# A nanobody against a reverse transcriptase-like protein from Lacticaseibacillus

The surface this nanobody covers is made of helical segments, neighbouring loops and part of a strand on its target, a reverse transcriptase-like protein from Lacticaseibacillus. It mixes acidic side chains, hydrophobic patches and exposed backbone. Every structure and outcome here is computed, and none is measured.

Target sequence: MLKLYTDAATKGNPGPSAAGLLIVDGAHTVERGLALGNMDNHSAEFAAAIAGLKLLVQLGYAGQNVTLISDSQVLIDALGNGYSKHHPAALDQLQTLADAFPMLIPTWQNDHRNKGAHTLALRKLAEIEREDG

Starting nanobody: QVQLVESGGGLVQAGGSLRLSCAASGIISSISRMGWYRQAPGKERELVAGITLRGGTTYYADSVKGRFTISRDNAKNTVYLQMNSLKPEDTAVYYCAATRTVSFENAYWGQGTQVTVSS

Modelled complex:
């Protein structure tokens, strides 16, 4: 099954944020880091997941089942429950993007198990911080 | 408050066909996905086929690909499972499921319809 690992890194809370995206398709992997702008840490986790699903569509993975892996319990619970008190717009966007995939399985894993995406996010955040001085 | 009513189950010889229907009623405007699960005696309930209601994206378990087809009639709020080339191992109770989320973890369930495939 196709796996999408997402993680975010934020300097401060709120502050500059970056996403780390890791797609695993059998032996094939795709890695991305990207800037998210300024936001709090939970908002950054939702933004990273949104970016991850968009990347999957861009790469032609629409129509496949996806396991979405994150260490954000807030994100995973929101997707599993279909409700978010504090992030309703981000959840709505995620649900809309998820319609491209027959099943989206939100899965929590601790940060040790999400290390690839975490490293990508930290690397991008460090890059952003150097540019801002 | 979603009710799901399955129909179309029965007894059929191996190689035969059946068409299952699941009509949804109640507060259904926010249903995002519907699907069919099956449960054989002594086994866990397994997802057989699913469909997203806005995009029409379909899923099939490997064991049924090429033999089963899921479809939806949005005007009737009904999903169908066309089951062809049936095998004895397809024997199970088939349950319709509907969800407002991206997974069936907290789905609404129908009562189930028995499908029996004889050798």
């Amino acid at each position: 099954m196709l796996k999408l690992y997402t993680d975010a890194a934020t300097k401060g809370n709120p502050g500059p944020s970056a996403a780390g995206l890791l797609i695993v398709d059998g032996a094939h992997t795709v890695e991305r880091g990207l800037a998210l702008g300024n936001m709090d840490n939970h908002s950054a986790e939702f933004a990273a997941a949104i970016a991850g699903l968009k990347l999957l569509v861009q790469l032609g993975y629409a129509g496949q089942n996806v396991t979405l892996i994150s260490d954000s319990q807030v994100l995973i619970d929101a997707l599993g429950n279909g409700y978010s008190k504090h992030h309703p717009a981000a959840l709505d966007q995620l649900q809309t993007l998820a319609d491209a995939f027959p099943m989206l399985i939100p899965t929590w894993q601790n940060d040790h198990r999400n290390k690839g995406a975490h490293t990508l996010a930290l690397r991008k955040l460090a890059e952003i911080e150097r540019e801002d001085g | 408050q979603v009710q799901l009513v399955e129909s179309g189950g029965g007894l059929v010889q191996a190689g035969g066909s059946l068409r299952l229907s699941c009509a949804a009623s109640g507060i259904i405007s926010s249903i995002s996905r519907m699907g069919w699960y099956r449960q054989a005696p002594g086994k866990e309930r397994e997802l057989v086929a699913g469909i997203t209601l806005r995009g029409g994206t379909t899923y099939y378990a490997d064991s049924v690909k090429g033999r089963f087809t899921i479809s939806r009639d949005n005007a009737k709020n009904t999903v169908y499972l066309q089951m062809n080339s049936l095998k004895p191992e397809d024997t199970a109770v088939y349950y319709c499921a509907a969800t407002r989320t991206v997974s069936f973890e907290n789905a609404y369930w129908g009562q189930g319809t028995q499908v029996t495939v004889s050798s």

Numbering runs sequentially along each chain, without an antibody scheme. At the start, the binder's CDR1 and CDR2 loops meet the target around Asp99 and Pro102, while CDR3 reaches target Ala98, Leu104 and Pro106. Each trial makes one mutation in the current lead, the best design up to that point.

## Trial 1: Arg33His

Binder Arg33, in CDR1, hydrogen-bonds to the backbone of target Ala98, Phe101 and Pro102. The Arg33His variant shows poorer predicted binding. It has no reliable pose, but histidine is shorter and usually neutral, so it probably cannot match arginine's reach to backbone carbonyls.

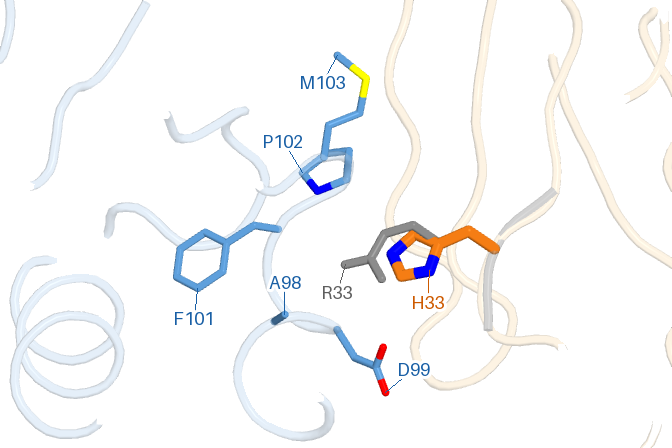
Arg33His overlaid on the earlier pose near target Ala98, Asp99, Phe101 and Pro102, with the old side chain gray, the new one orange and target residues blue. Each close-up shows one of several predicted models, with close polar atoms joined by dashes; the discussion ignores those that don't recur across predictions.

## Trial 2: Thr58Glu

Thr58, in CDR2, only grazes target Gly63 and Pro102. The binder with Thr58Glu roughly matches the current lead in predicted binding and is not kept. Its placement is uncertain, though a position this peripheral may simply have little influence.

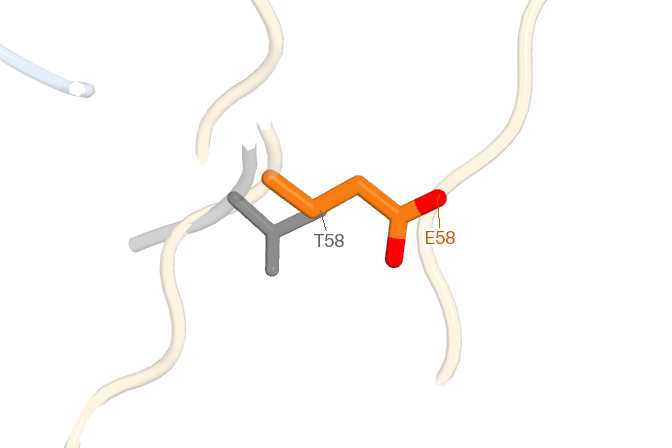
Thr58Glu, with no target residue near enough to draw.

## Trial 3: Thr101Arg

Binder Thr101, in CDR3, lightly brushes the target stretch from Leu79 to Gly82. Once Thr101Arg is in the sequence, affinity is expected to be lower. No dependable pose emerges; a long, charged side chain may be hard to fit beside this stretch.

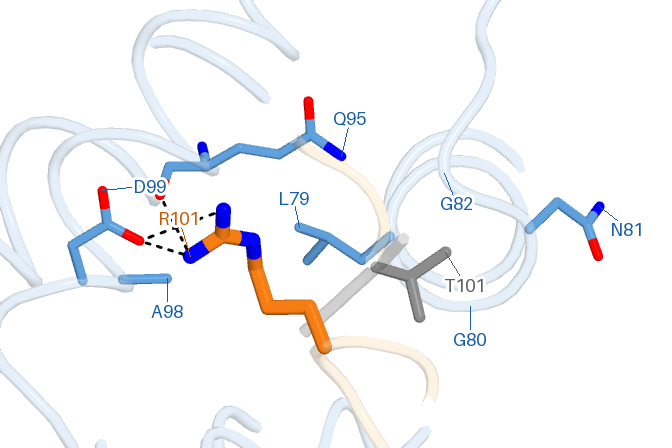
Thr101Arg beside target Leu79 to Gly82, Gln95, Ala98 and Asp99.

## Trial 4: Thr101Gly

The same threonine, with its faint contact to target Leu79 through Gly82, now loses its side chain altogether. Thr101Gly is a predicted gain for binding and joins the current lead.

The glycine itself only skims that stretch and target Gln95, but its neighbours engage. The backbone of binder Arg100 hydrogen-bonds to target Gln95, and binder Val102 forms a backbone-to-backbone hydrogen bond with target Leu79. Glycine's small size or conformational freedom probably lets the loop settle against the target.

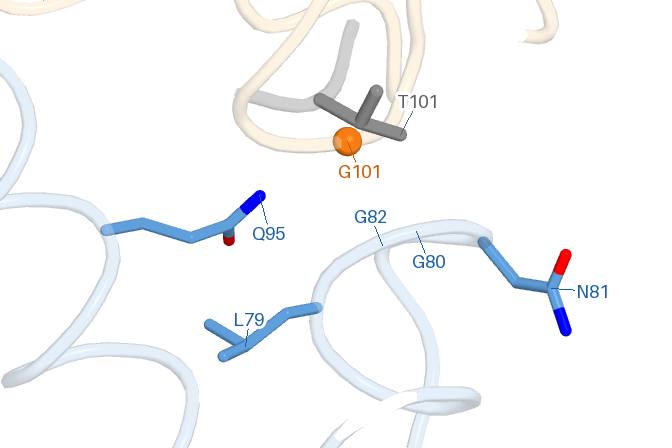
Thr101Gly beside target Leu79 to Gly82 and Gln95.

## Trial 5: Val102Asp

Besides its backbone bond, binder Val102 in CDR3 rests against target Leu79, Ala98, Leu104 and Pro106. The Val102Asp variant shows much poorer predicted binding. It cannot be placed with confidence. The likely problem is that a carboxylate must shed water to enter this hydrophobic patch and finds no charged partner there.

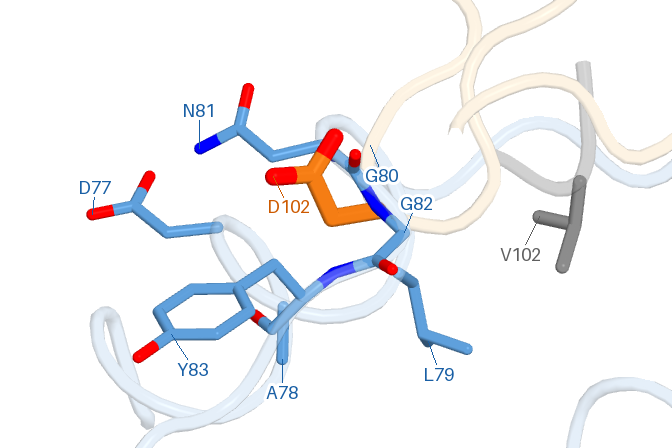
Val102Asp overlaid on the earlier pose near target Asp77 to Tyr83.

## Trial 6: Gly101Lys

Binder Gly101 makes only glancing contact with target Leu79 to Gly82 and Gln95. The binder with Gly101Lys is predicted to underperform the current lead by a wide margin. With no trustworthy pose, we can only infer that lysine disturbs the close approach glycine allows.

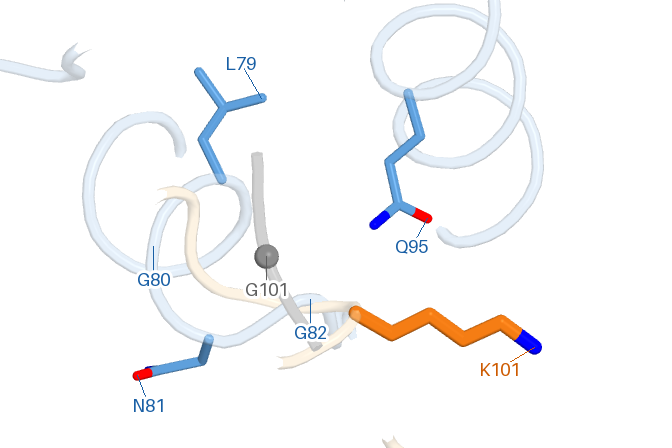
Gly101Lys overlaid on the earlier pose near target Leu79 to Gly82 and Gln95.

## Trial 7: Tyr59Arg

Tyr59, in CDR2, lies against target Pro102. Once Tyr59Arg is in the sequence, affinity is expected to be far lower. The modelled complex is unreliable. Aromatic rings stack well on proline, and a flexible, charged chain is plausibly a poor substitute.

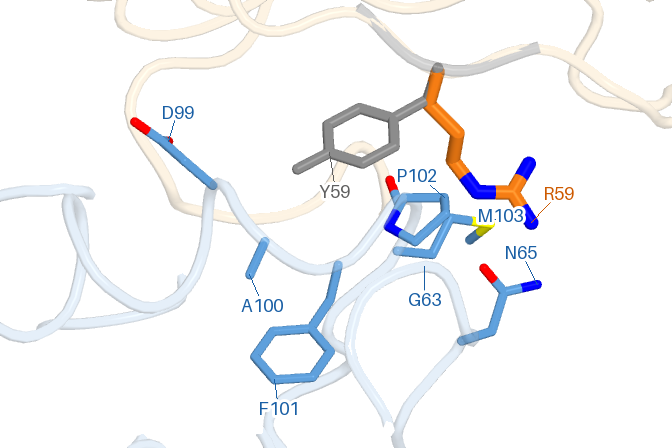
Tyr59Arg overlaid on the earlier pose near target Asn65, Pro102 and Met103.

## Trial 8: Gly101Asn

A modest, neutral amide replaces binder Gly101, which skims target Leu79 to Gly82 and Gln95. Gly101Asn is a large predicted loss for binding. No firm pose results, but since asparagine is uncharged, charge alone seems unlikely to explain this position's sensitivity.

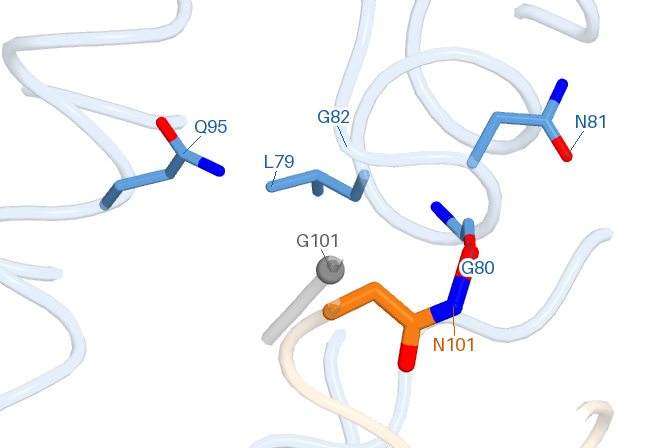
Gly101Asn beside target Leu79 to Gly82 and Gln95.

## Trial 9: Gly101Asp

Next, an acid replaces that glycine, alongside the same target residues. The Gly101Asp variant shows much poorer predicted binding, again without a dependable pose. Both charges fare badly here, which points toward limited room or a backbone requirement.

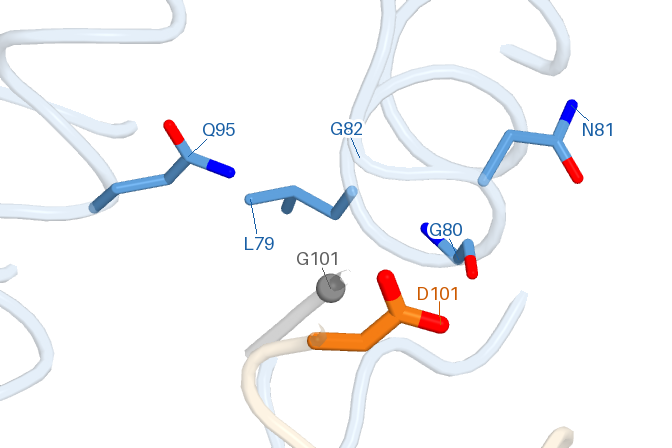
Gly101Asp beside target Leu79 to Gly82 and Gln95.

## Trial 10: Tyr59Leu

This mutation exchanges the binder's Tyr59 ring, resting on target Pro102, for a branched aliphatic group. The binder with Tyr59Leu underperforms the current lead in the prediction. The leucine sits against target Met103 instead, while the binder's framework Leu47 loses its contact with that methionine. Hydrophobicity alone apparently does not reproduce tyrosine's fit.

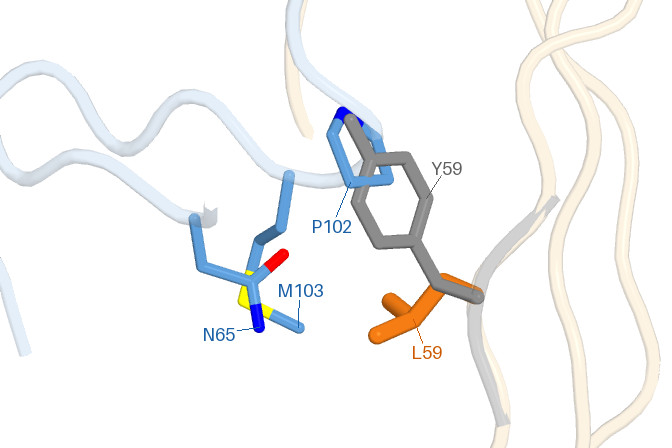
Tyr59Leu near target Asn65, Pro102 and Met103, with the old binder overlaid on the new pose.

## Trial 11: Arg54Glu

Arg54, in CDR2, forms a salt bridge with target Asp92. Once Arg54Glu is in the sequence, affinity is expected to be far lower. The pose is uncertain, but reversing the charge probably turns attraction into repulsion on a helix that carries both Asp92 and Asp99.

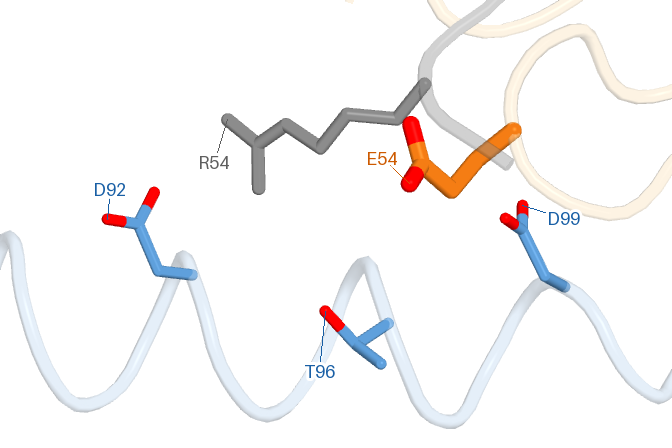
Arg54Glu near target Asp92, Thr96 and Asp99.

## Trial 12: Gly101Tyr

Here an aromatic ring replaces binder Gly101 at its light contact with target Leu79 to Gly82 and Gln95. Gly101Tyr is a large predicted loss for binding. No convincing pose is found, and the ring likely obstructs the loop's approach.

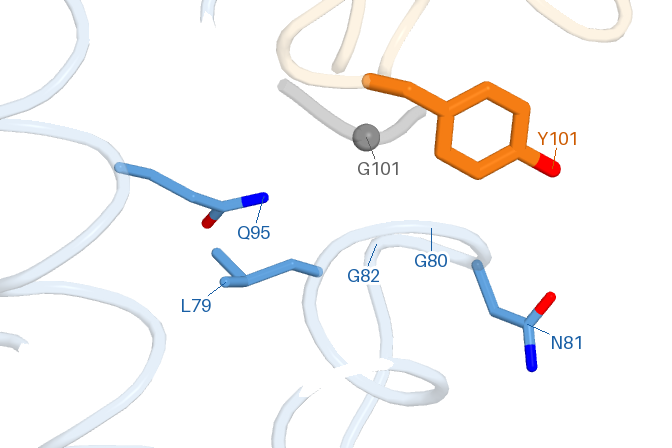
Gly101Tyr beside target Leu79 to Gly82 and Gln95.

## Trial 13: Val102Leu

Binder Val102 bonds to the backbone of target Leu79 and contacts the patch formed by Leu79, Ala98, Leu104 and Pro106. The Val102Leu variant shows better predicted binding and becomes the current lead.

Leucine keeps these contacts, apart from Ala98, and adds a backbone hydrogen bond with target Gly80. Binder Ser103 also settles against Gly80 and pairs with its backbone. The longer nonpolar side chain seems to fill the patch while aligning the two main chains better.

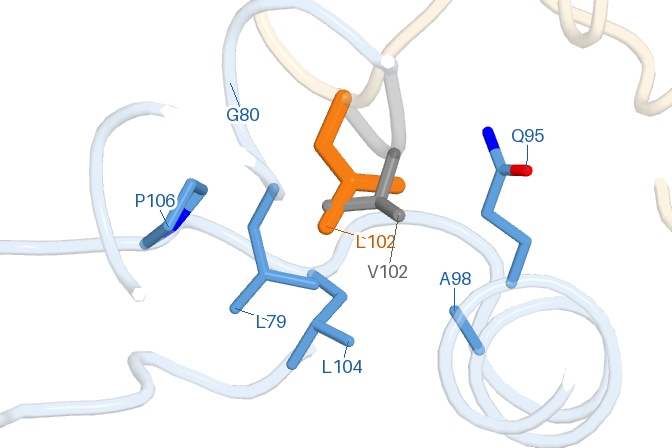
Val102Leu among target Leu79, Gly80, Ala98, Leu104 and Pro106.

## Trial 14: Arg100Gly

Arg100, in CDR3, hydrogen-bonds through its backbone to target Gln95. The binder with Arg100Gly is predicted to underperform the current lead.

The glycine merely brushes target Asn81, Gly82 and Gln95. In CDR2, Tyr59 gains contact with target Asn65, but Thr52 stops packing against target Asp99 and Arg54 loses its salt bridge to target Asp92. A second consecutive glycine may loosen CDR3 enough to shift the whole binder.

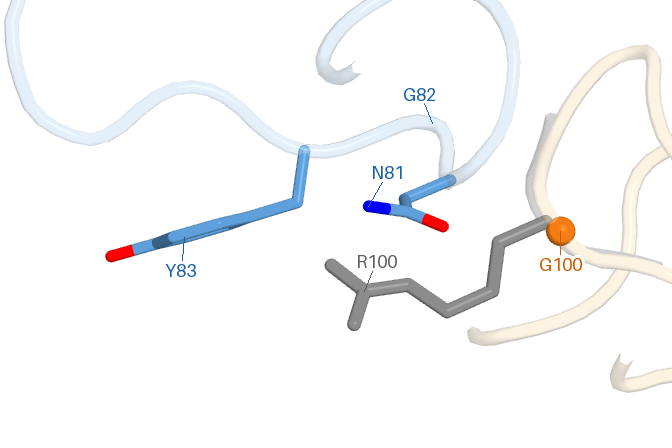
Arg100Gly near target Asn81, Gly82 and Tyr83.

## Trial 15: Gly101Ser

Serine adds only a small side chain where binder Gly101 skims target Leu79 to Gly82 and Gln95. Once Gly101Ser is in the sequence, affinity is expected to be far lower.

The serine grazes only target Gly80. Binder Leu102 gains contact with target Ala98 and a backbone bond to target Leu104, but loses its backbone bond to target Leu79. Binder Arg100 lets go of target Gln95, and binder Tyr59 of target Met103. The hydrogen bonds that arrived with glycine are thus gone, suggesting that even a small side chain reseats the loop.

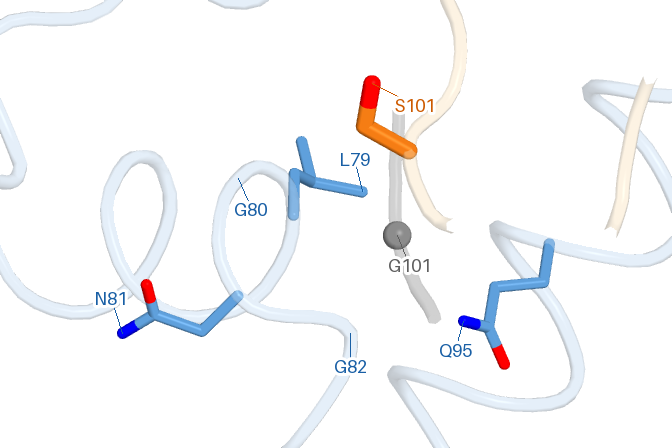
Gly101Ser beside target Leu79 to Gly82 and Gln95.

## Trial 16: Ser32Leu

Ser32, in CDR1, has only marginal contact with target Gln95. Ser32Leu is roughly binding-neutral in the prediction and is not carried forward. The leucine packs against Gln95, and binder Arg54 gains a hydrogen bond to that same residue. These contacts do not explain the flat result; added contact need not mean a better design.

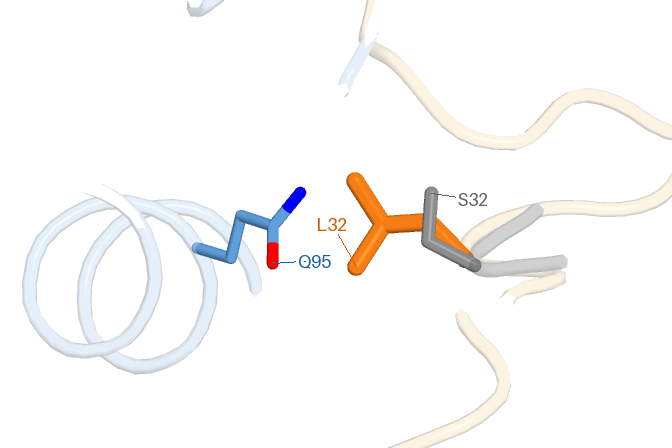
Ser32Leu beside target Gln95.

## Trial 17: Tyr59Phe

In the current lead, binder Tyr59 rests on target Pro102 and Met103, and this mutation removes only its hydroxyl. The Tyr59Phe variant shows poorer predicted binding. The ring keeps Met103 but trades Pro102 for target Asn65. Leucine also lost the proline contact, so tyrosine's full shape may matter, although no hydrogen bond from its hydroxyl is evident.

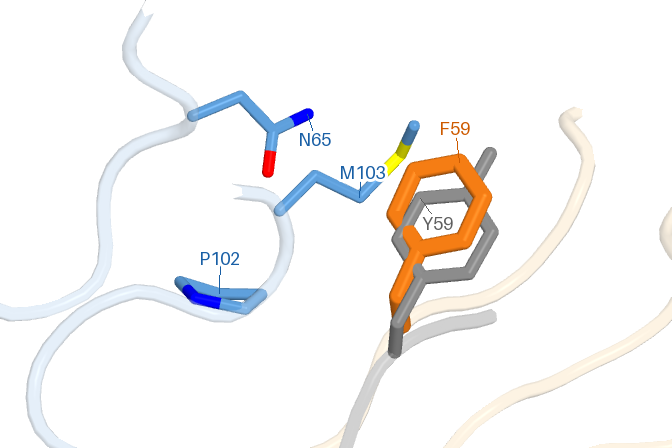
Tyr59Phe near target Asn65, Pro102 and Met103.

## Trial 18: Thr52Ser

Thr52, in CDR2, hydrogen-bonds to target Asp99 and packs against it. The binder with Thr52Ser is predicted to outbind the current lead and replaces it.

Serine keeps the hydrogen bond and gives up the packing. Binder Arg33 leaves the backbone of target Ala98, Phe101 and Pro102 to form a salt bridge with Asp99, and binder Leu102 regains target Ala98. Removing threonine's methyl group probably makes room for the arginine and aspartate to pair.

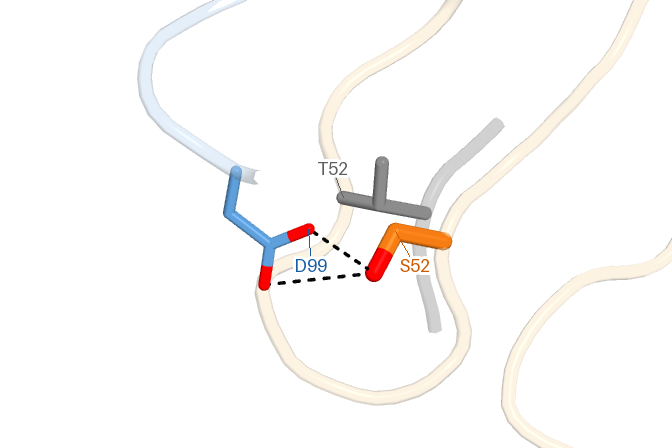
Thr52Ser beside target Asp99.

## The resulting design

The best design overall carries Thr52Ser + Thr101Gly + Val102Leu. Its predicted binding is far better than that of the starting nanobody, and its interface is modelled with confidence.

Final nanobody: QVQLVESGGGLVQAGGSLRLSCAASGIISSISRMGWYRQAPGKERELVAGISLRGGTTYYADSVKGRFTISRDNAKNTVYLQMNSLKPEDTAVYYCAATRGLSFENAYWGQGTQVTVSS

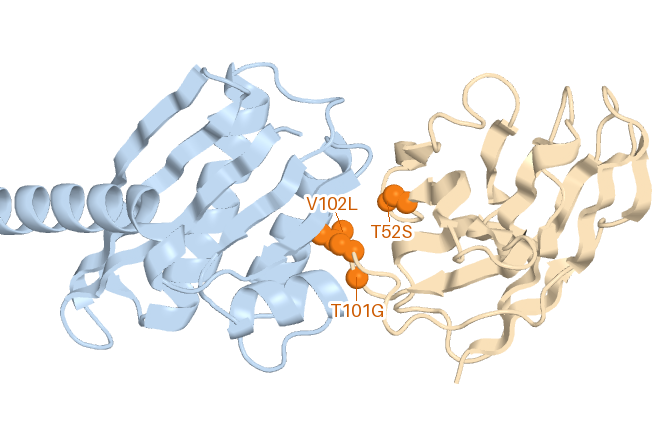
The whole final complex, with the target pale blue, the binder pale orange and the side chains that differ from the start as orange spheres.

## What this target wants from a binder

Against the target's acidic helix, the predictions favor positive charges and hydrogen-bond donors. Target Asp99 pairs with binder Arg33 and hydrogen-bonds with binder Ser52, Gly55 and Thr57, with serine preferred to threonine at position 52. Binder Arg54 pairs with target Asp92 and also contacts target Gln95 and Thr96.

In CDR3, they favor glycine at position 101 and leucine at 102. The leucine covers target Leu79, Ala98, Leu104 and Pro106, while the backbone of binder residues 102 and 103 bonds to that of target Leu79 and Gly80. Binder Arg100, which finally engages target Asn81 and Tyr83, is preferred to glycine. In CDR2, tyrosine at position 59 suits target Pro102 and Met103 better than any replacement tried.

The predictions argue against a side chain at binder position 101, an acid at 54 or 102, histidine at 33, and arginine, leucine or phenylalanine at 59. The single mutations tried at binder positions 32 and 58 make little computed difference.